Designing a minibinder for a Klebsiella pneumoniae dehydrogenase

Our target is a Klebsiella pneumoniae dehydrogenase related to the short-chain alcohol dehydrogenases.

The target sequence: MTGVDILVNNAGIYGPQDFYATDDATWDNYWQTNVMSGVRLSRGLLPAMVSKGWGRVVFISSESARNIPADMIHYGVTKTAQLSLARGLAKYVAGSGVTVNSVLPGPTISDALPKC

The starting binder, 63 residues long: EYEKIKKEDIKNPELILLMKQTKKIYQPEADKRGKDPEAFLAKDENGNLFIGAILKPKDKSSQ

The predicted pose of the binder on its target:
Amino acid sequence: MTGVDILVNNAGIYGPQDFYATDDATWDNYWQTNVMSGVRLSRGLLPAMVSKGWGRVVFISSESARNIPADMIHYGVTKTAQLSLARGLAKYVAGSGVTVNSVLPGPTISDALPKC
Amino acid sequence: EYEKIKKEDIKNPELILLMKQTKKIYQPEADKRGKDPEAFLAKDENGNLFIGAILKPKDKSSQ
């Protein structure tokens, strides 16, 4: 099976919204897009990396994971979740030759979600 | 499993830059293994975009 050697989890949606106006459907959408995308890709791609003994997984999180703006709580929660996911996966694959890390860029890179 | 996006169809400059950065960041490790990173953009089963790379043997004809 041809495997991906380097995975960059860069999927994410972003946008300010008042906490009291953020319905459950929006919370679910942010969770599925920002967090579950990385869960699914990692679950699908990590076994081959581990079997090969080499791989690199990177989660593109955000400074908002640590300094959450009050009008982006739904987003910030998902970016903090990505840090935990990366740490958990790093421990899970430790010693296999596969590493899992997070990058916390400023507000620019996480905005890149064009239609293709 | 995943659908690669043709290079000519990638229009977003931030994604193009991230692909170039991915190759650049991992080039030294790939060189040590006699490989060259080939970055790509792909869409998962849910329509979410991700960037990946495959380490390929270096082509001696290209120097």

Every structure, and every gain, loss or tie you will hear about, is computed rather than measured.

We begin by changing the binder's Y to Q at position 2, E to N at 14, L to I at 15 and F to M at 50. This variant scores far below the parent sequence, here our starting binder. F50 rests against the target's L7 and L41, whereas methionine keeps only L41. Positions 14 and 15 also let go of the target's A112, and the binder shifts, so the blame may be shared.

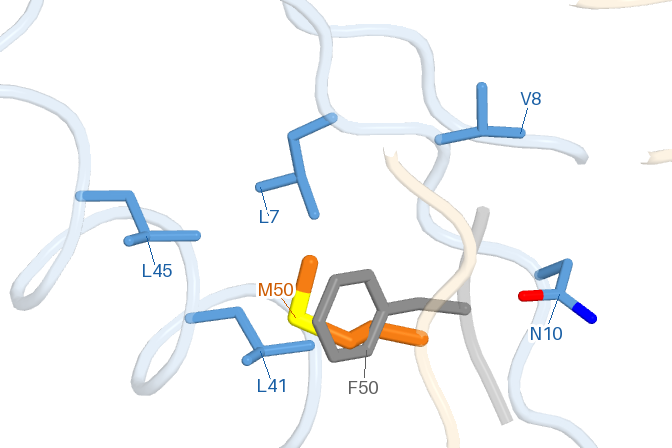
F to M at position 50 near target L7 and L41, with the old side chain gray, the new one orange and target residues blue. Throughout, dashed lines are the polar contacts of just the one model drawn; the description keeps to bonds found in a majority of the models.

Next, take Y to N at position 2 and L to Y at 55. The variant falls far behind in the prediction. In the parent sequence, L55 lies against the target's D5 and W54 and hydrogen-bonds to the backbone there. The variant has no reliable placement, so we cannot see which substitution does the harm.

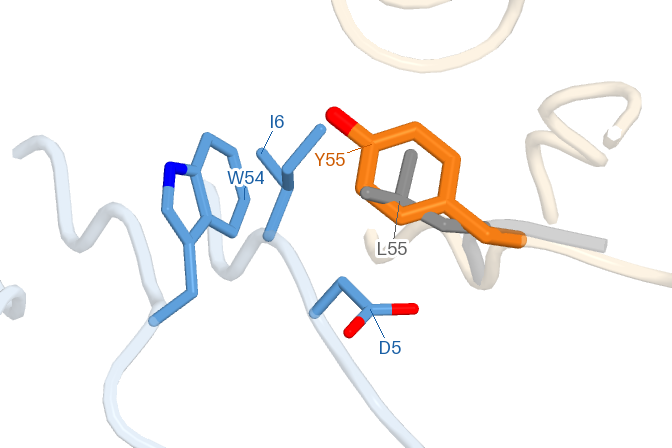
L to Y at position 55, with target D5, I6 and W54.

Now we try T to L at position 22, Y to W at 26, E to Q at 29 and F to S at 50. The result scores well below the parent sequence. Glutamine trades the salt bridge to the target's R56 for a hydrogen bond, and serine only grazes the target's L7 and L41. Although L22 and W26 both reach the target's V8, the binder moves and its second strand loses packing. Removing the large hydrophobic ring at 50 is one plausible cause.

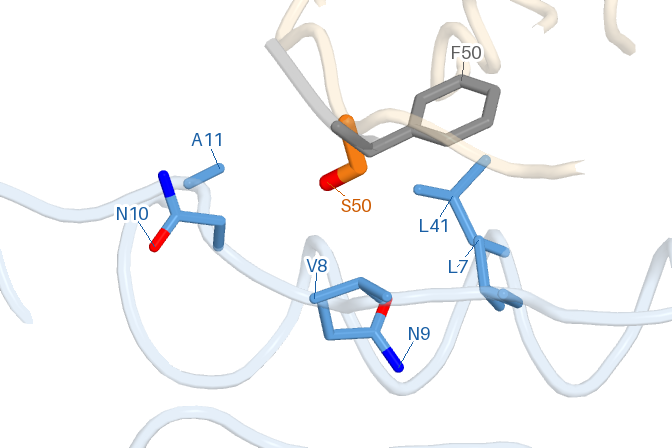
F to S at position 50, with target L7, V8 and L41.

With N to M at position 12 and N to Y at 48, the variant scores level with the parent sequence. Tyrosine keeps the contact with the target's S37 and adds its T33, while methionine finds no lasting partner. The extra contact brings no net gain, and we keep neither substitution.

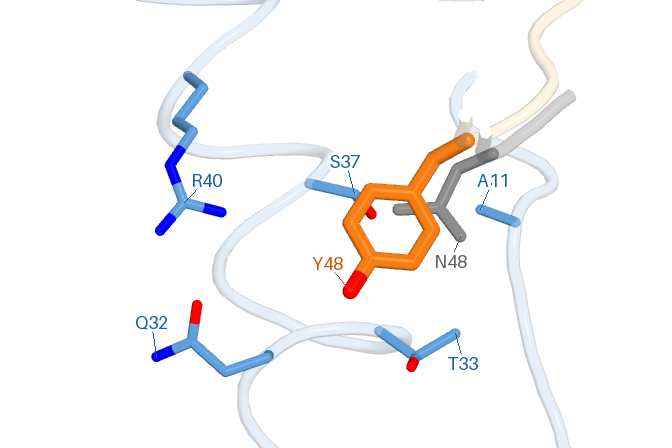
N to Y at position 48, with target T33 and S37.

Then come E to Q at position 1 and N to T at 48. This variant comes out ahead in the prediction and becomes the parent sequence. The local contacts hardly explain it: position 1 still just brushes the target's M1, and threonine touches the target's S37 more lightly than asparagine does. Elsewhere, the binder's Q21 gains the target's I109 and S110, and its I25 gains L113, so the helix may be better seated.

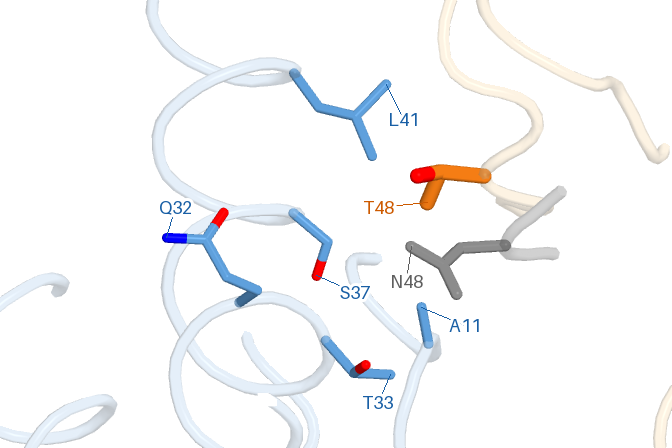
N to T at position 48, with target A11, S37 and L41.

On that background we put Q to Y at position 1, Y to L at 2, Y to M at 26 and A to Y at 53. The variant scores far below its parent. Leucine largely gives up Y2's packing on the target's V4 and L45, and methionine keeps the target's I6 but loses R56. Y53 retains alanine's backbone hydrogen bonds, so the missing rings at 2 and 26 are the more visible suspects.

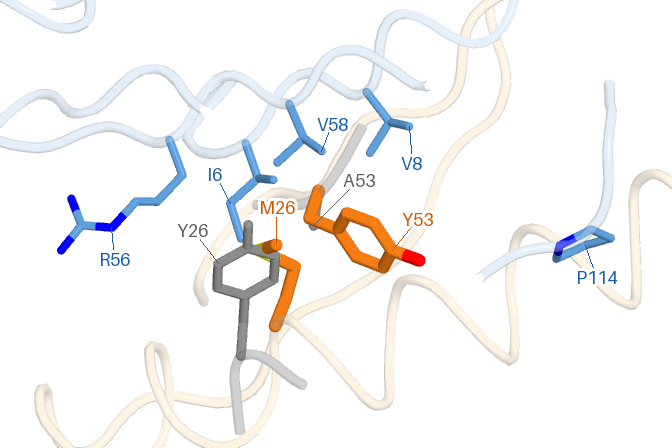
A to Y at position 53 and Y to M at 26, with target I6, V8 and R56.

Consider I to M at position 25 with Y to F at 26. The prediction is essentially a tie, and the parent sequence stays. Phenylalanine holds the target's I6 and R56 and adds V58, while methionine slips off the target's L113. The tyrosine hydroxyl looks dispensable, though a gain and a loss could be cancelling.

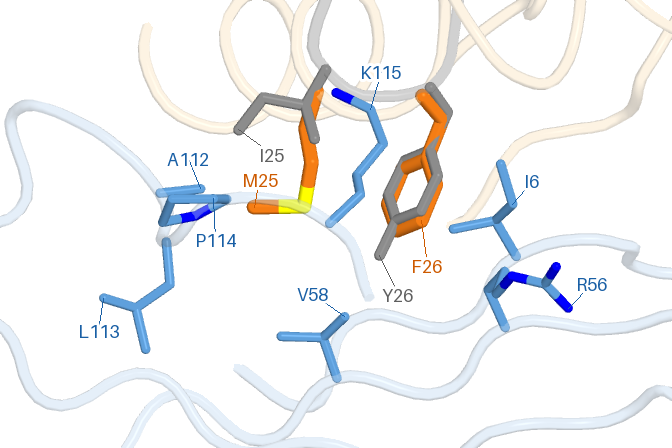
Y to F at position 26 and I to M at 25, with target I6, R56, V58 and L113.

Our next variant has R to K at position 33, I to V at 51, G to A at 52 and I to K at 54. It scores above the parent sequence, and we carry all four forward. K33 still leans on the target's W54, and V51 preserves the hydrogen bonds to the target's V8 and N10. A52 now packs against the target's V4, and K54 against its G3. Alanine adds a methyl group and is less flexible than glycine, which may help the strand, but no substitution is tested alone.

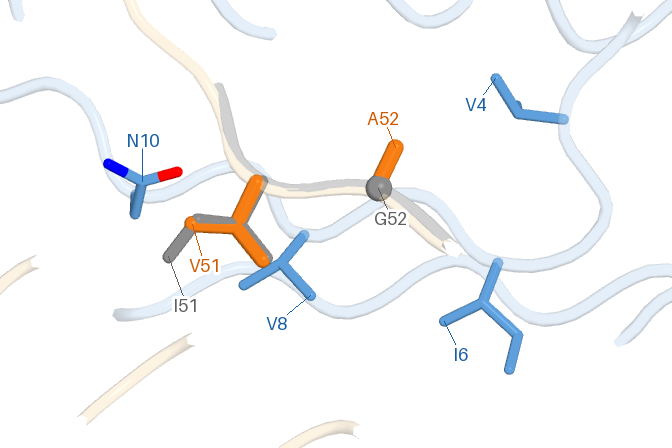
I to V at position 51 and G to A at 52, with target V4, I6, V8 and N10.

From this parent sequence, we make Y to I at position 2, E to W at 29, K to V at 33 and F to E at 50. The variant lands far behind in the prediction, with no dependable bound structure. We can only infer why. It removes the rings at 2 and 50, which both cover the target's L41, along with the acid that pairs with the target's R56.

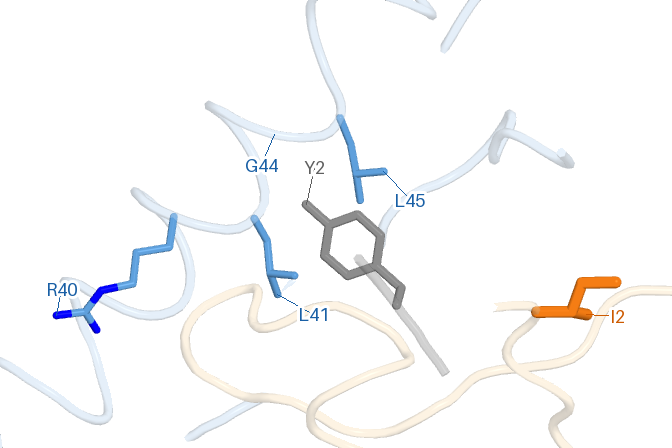
Y to I at position 2, overlaid on the parent's pose, with target L41 and L45.

What about L to F at position 15, N to R at 46, L to V at 49 and F to E at 50? This scores far below the parent sequence. Glutamate hydrogen-bonds to the target's S37 and to the backbone of its N10 and A11, but abandons its L7. R46 brings a positive charge close to the target's R40, and the binder shifts. The new polar bonds apparently cannot offset the lost packing and possible repulsion.

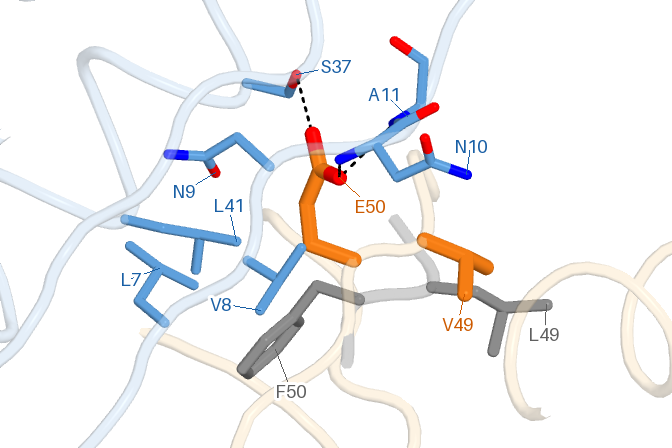
F to E at position 50 and L to V at 49, with target L7, N10, A11, S37 and L41.

Pair Y to F at position 26 with N to Y at 46, and the variant scores about the same as its parent. F26 again adds the target's V58, and Y46 lies against the target's R40, which asparagine only skims. Both seem tolerated, but neither is kept.

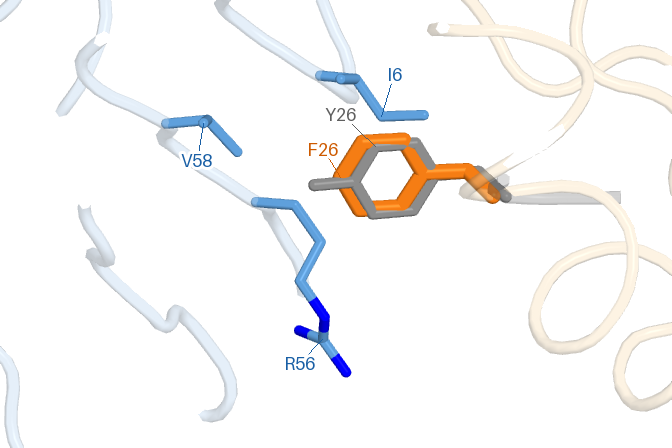
Y to F at position 26, with target I6, R56 and V58.

We turn to I to L at position 25, F to M at 50, A to W at 53 and K to R at 54. The prediction puts this variant far behind. Leucine loses the target's L113 and P114, and M50 again holds the target's L41 without L7. W53 keeps the backbone bonds but gains no partner, and R54 loosens from the target's G3. The repeated loss at 50 suggests that a flexible chain replaces the ring poorly.

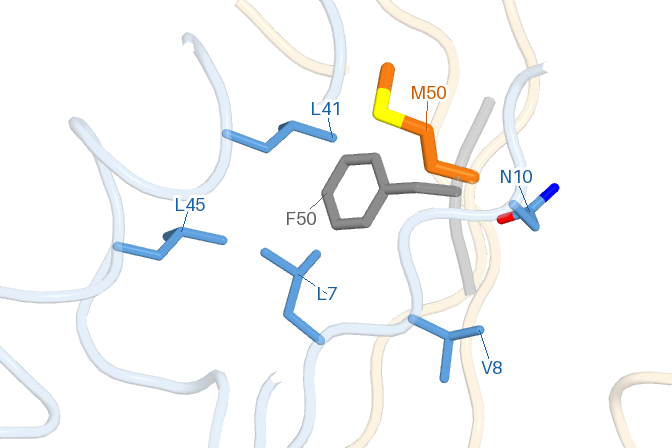
F to M at position 50, with target L7 and L41.

Now take Y to M at position 2, K to Y at 24, E to D at 29 and F to L at 50. The variant scores far below the parent sequence and cannot be placed with confidence. K24 has no regular target contact to lose, and aspartate preserves the charge at 29. That points, tentatively, to the two rings removed from the target's L41.

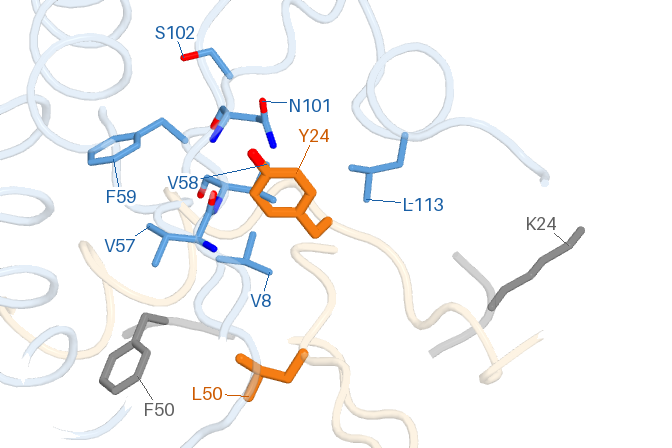
F to L at position 50 and K to Y at 24, overlaid on the parent's pose, with target V8, V58, F59 and L113.

Here we combine Y to M at position 2 with A to Y at 53. The variant comes out behind in the prediction, plainly though not drastically. Methionine leaves the target's L41 and L45 for its M1. Y53 keeps the backbone bonds to the target's D5 and I6 and even adds packing on V8. Uncovering the hydrophobic patch is the likelier cost, but bulk at 53 may contribute.

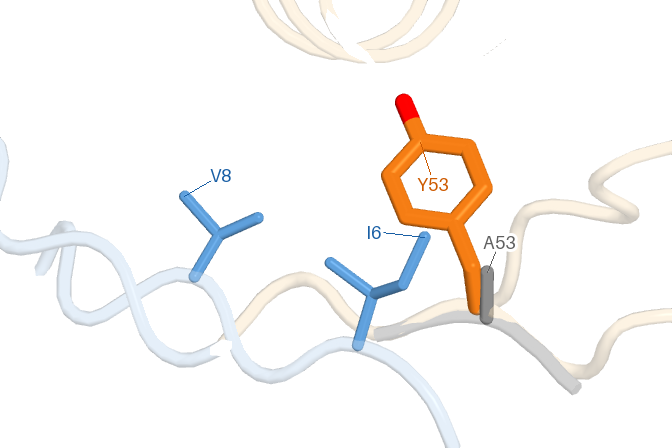
A to Y at position 53, with target I6 and V8.

With I to M at position 25 and E to D at 29, the prediction is a draw, so the parent sequence stands. This time methionine stays on the target's L113 and P114. The shorter aspartate loses packing on the target's W54 but keeps the salt bridge to R56, suggesting that charge matters more here than length.

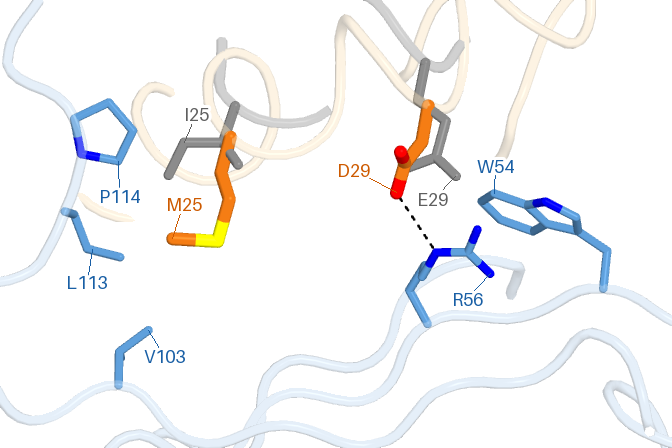
I to M at position 25 and E to D at 29, with target W54, R56, L113 and P114.

Put E to D at position 29 together with N to Y at 46, and the variant scores on a par with its parent. D29 now retains both the target's W54 and the bridge to R56, and Y46 again meets the target's R40. Either acid seems to serve, and we keep the parent sequence.

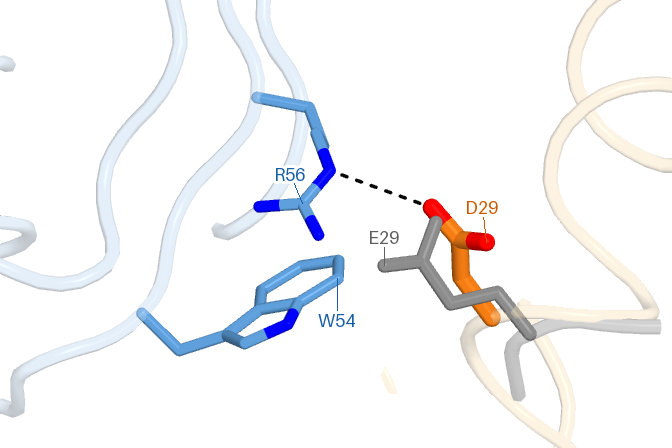
E to D at position 29, with target W54 and R56.

Next are L to V at position 15, E to D at 29, K to I at 54 and L to R at 55. This variant trails far behind in the prediction. R55 makes a salt bridge with the target's D5, but the binder shifts, and its positions 26, 29 and 33 lose their hold on the target's I6, R56 and W54. Because D29 is tolerated elsewhere, suspicion falls on the other substitutions, perhaps the long, charged side chain at 55.

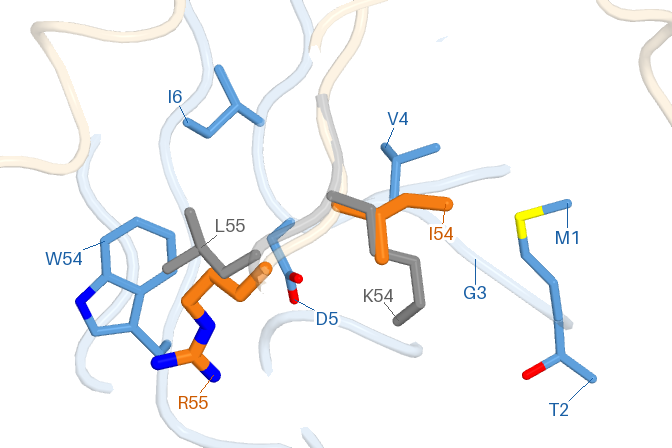
L to R at position 55 and K to I at 54, with target G3, D5 and W54.

We also try K to E at position 24, I to M at 25, Y to F at 26 and K to R at 54. The variant scores about even with the parent sequence and is not adopted. Position 24 stays clear of the target, M25 and F26 preserve the helix's packing, and R54 touches the target's G3 only lightly. The main contacts survive, which probably explains the tie.

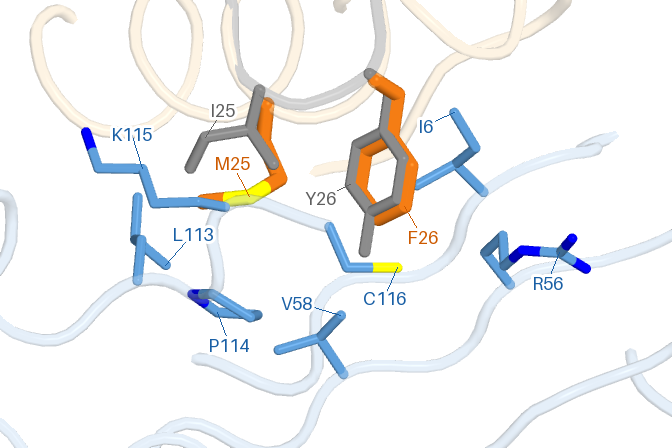
Y to F at position 26 and I to M at 25, with target I6, R56, V58, L113 and P114.

The best design overall is therefore our standing parent sequence, which scores above the start and has a confidently predicted interface. It carries E to Q at position 1, R to K at 33, N to T at 48, I to V at 51, G to A at 52 and I to K at 54.

Its sequence: QYEKIKKEDIKNPELILLMKQTKKIYQPEADKKGKDPEAFLAKDENGTLFVAAKLKPKDKSSQ

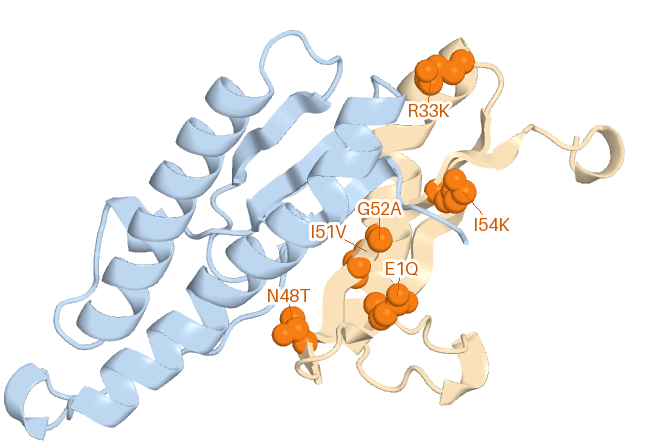
The final complex, with the target pale blue, the binder pale orange and side chains that differ from the start as orange spheres.

So what does this target want? The predictions favor a binder strand, positions 51 to 55, whose backbone pairs with the target's D5, I6 and V8, with V51, small alanines at 52 and 53, K54 and L55. They favor aromatic F50 and Y2 over the target's hydrophobic L7, L41 and L45. Every variant replacing either ring scores below its parent, though always with other substitutions present.

Along the binder's helix, they favor L18 on the target's V8, isoleucine or methionine at 25 beside the target's L113 and P114, and tyrosine or phenylalanine at 26 over the target's I6 and R56. Position 29 suits an acid paired with that R56, and 33 a long side chain against the target's W54. On the same combined evidence, avoid bulky rings at 53, tyrosine or arginine at 55, and a positive charge at 46 beside the target's R40. Above all, the predictions discourage giving up hydrophobic packing for a new hydrogen bond or salt bridge.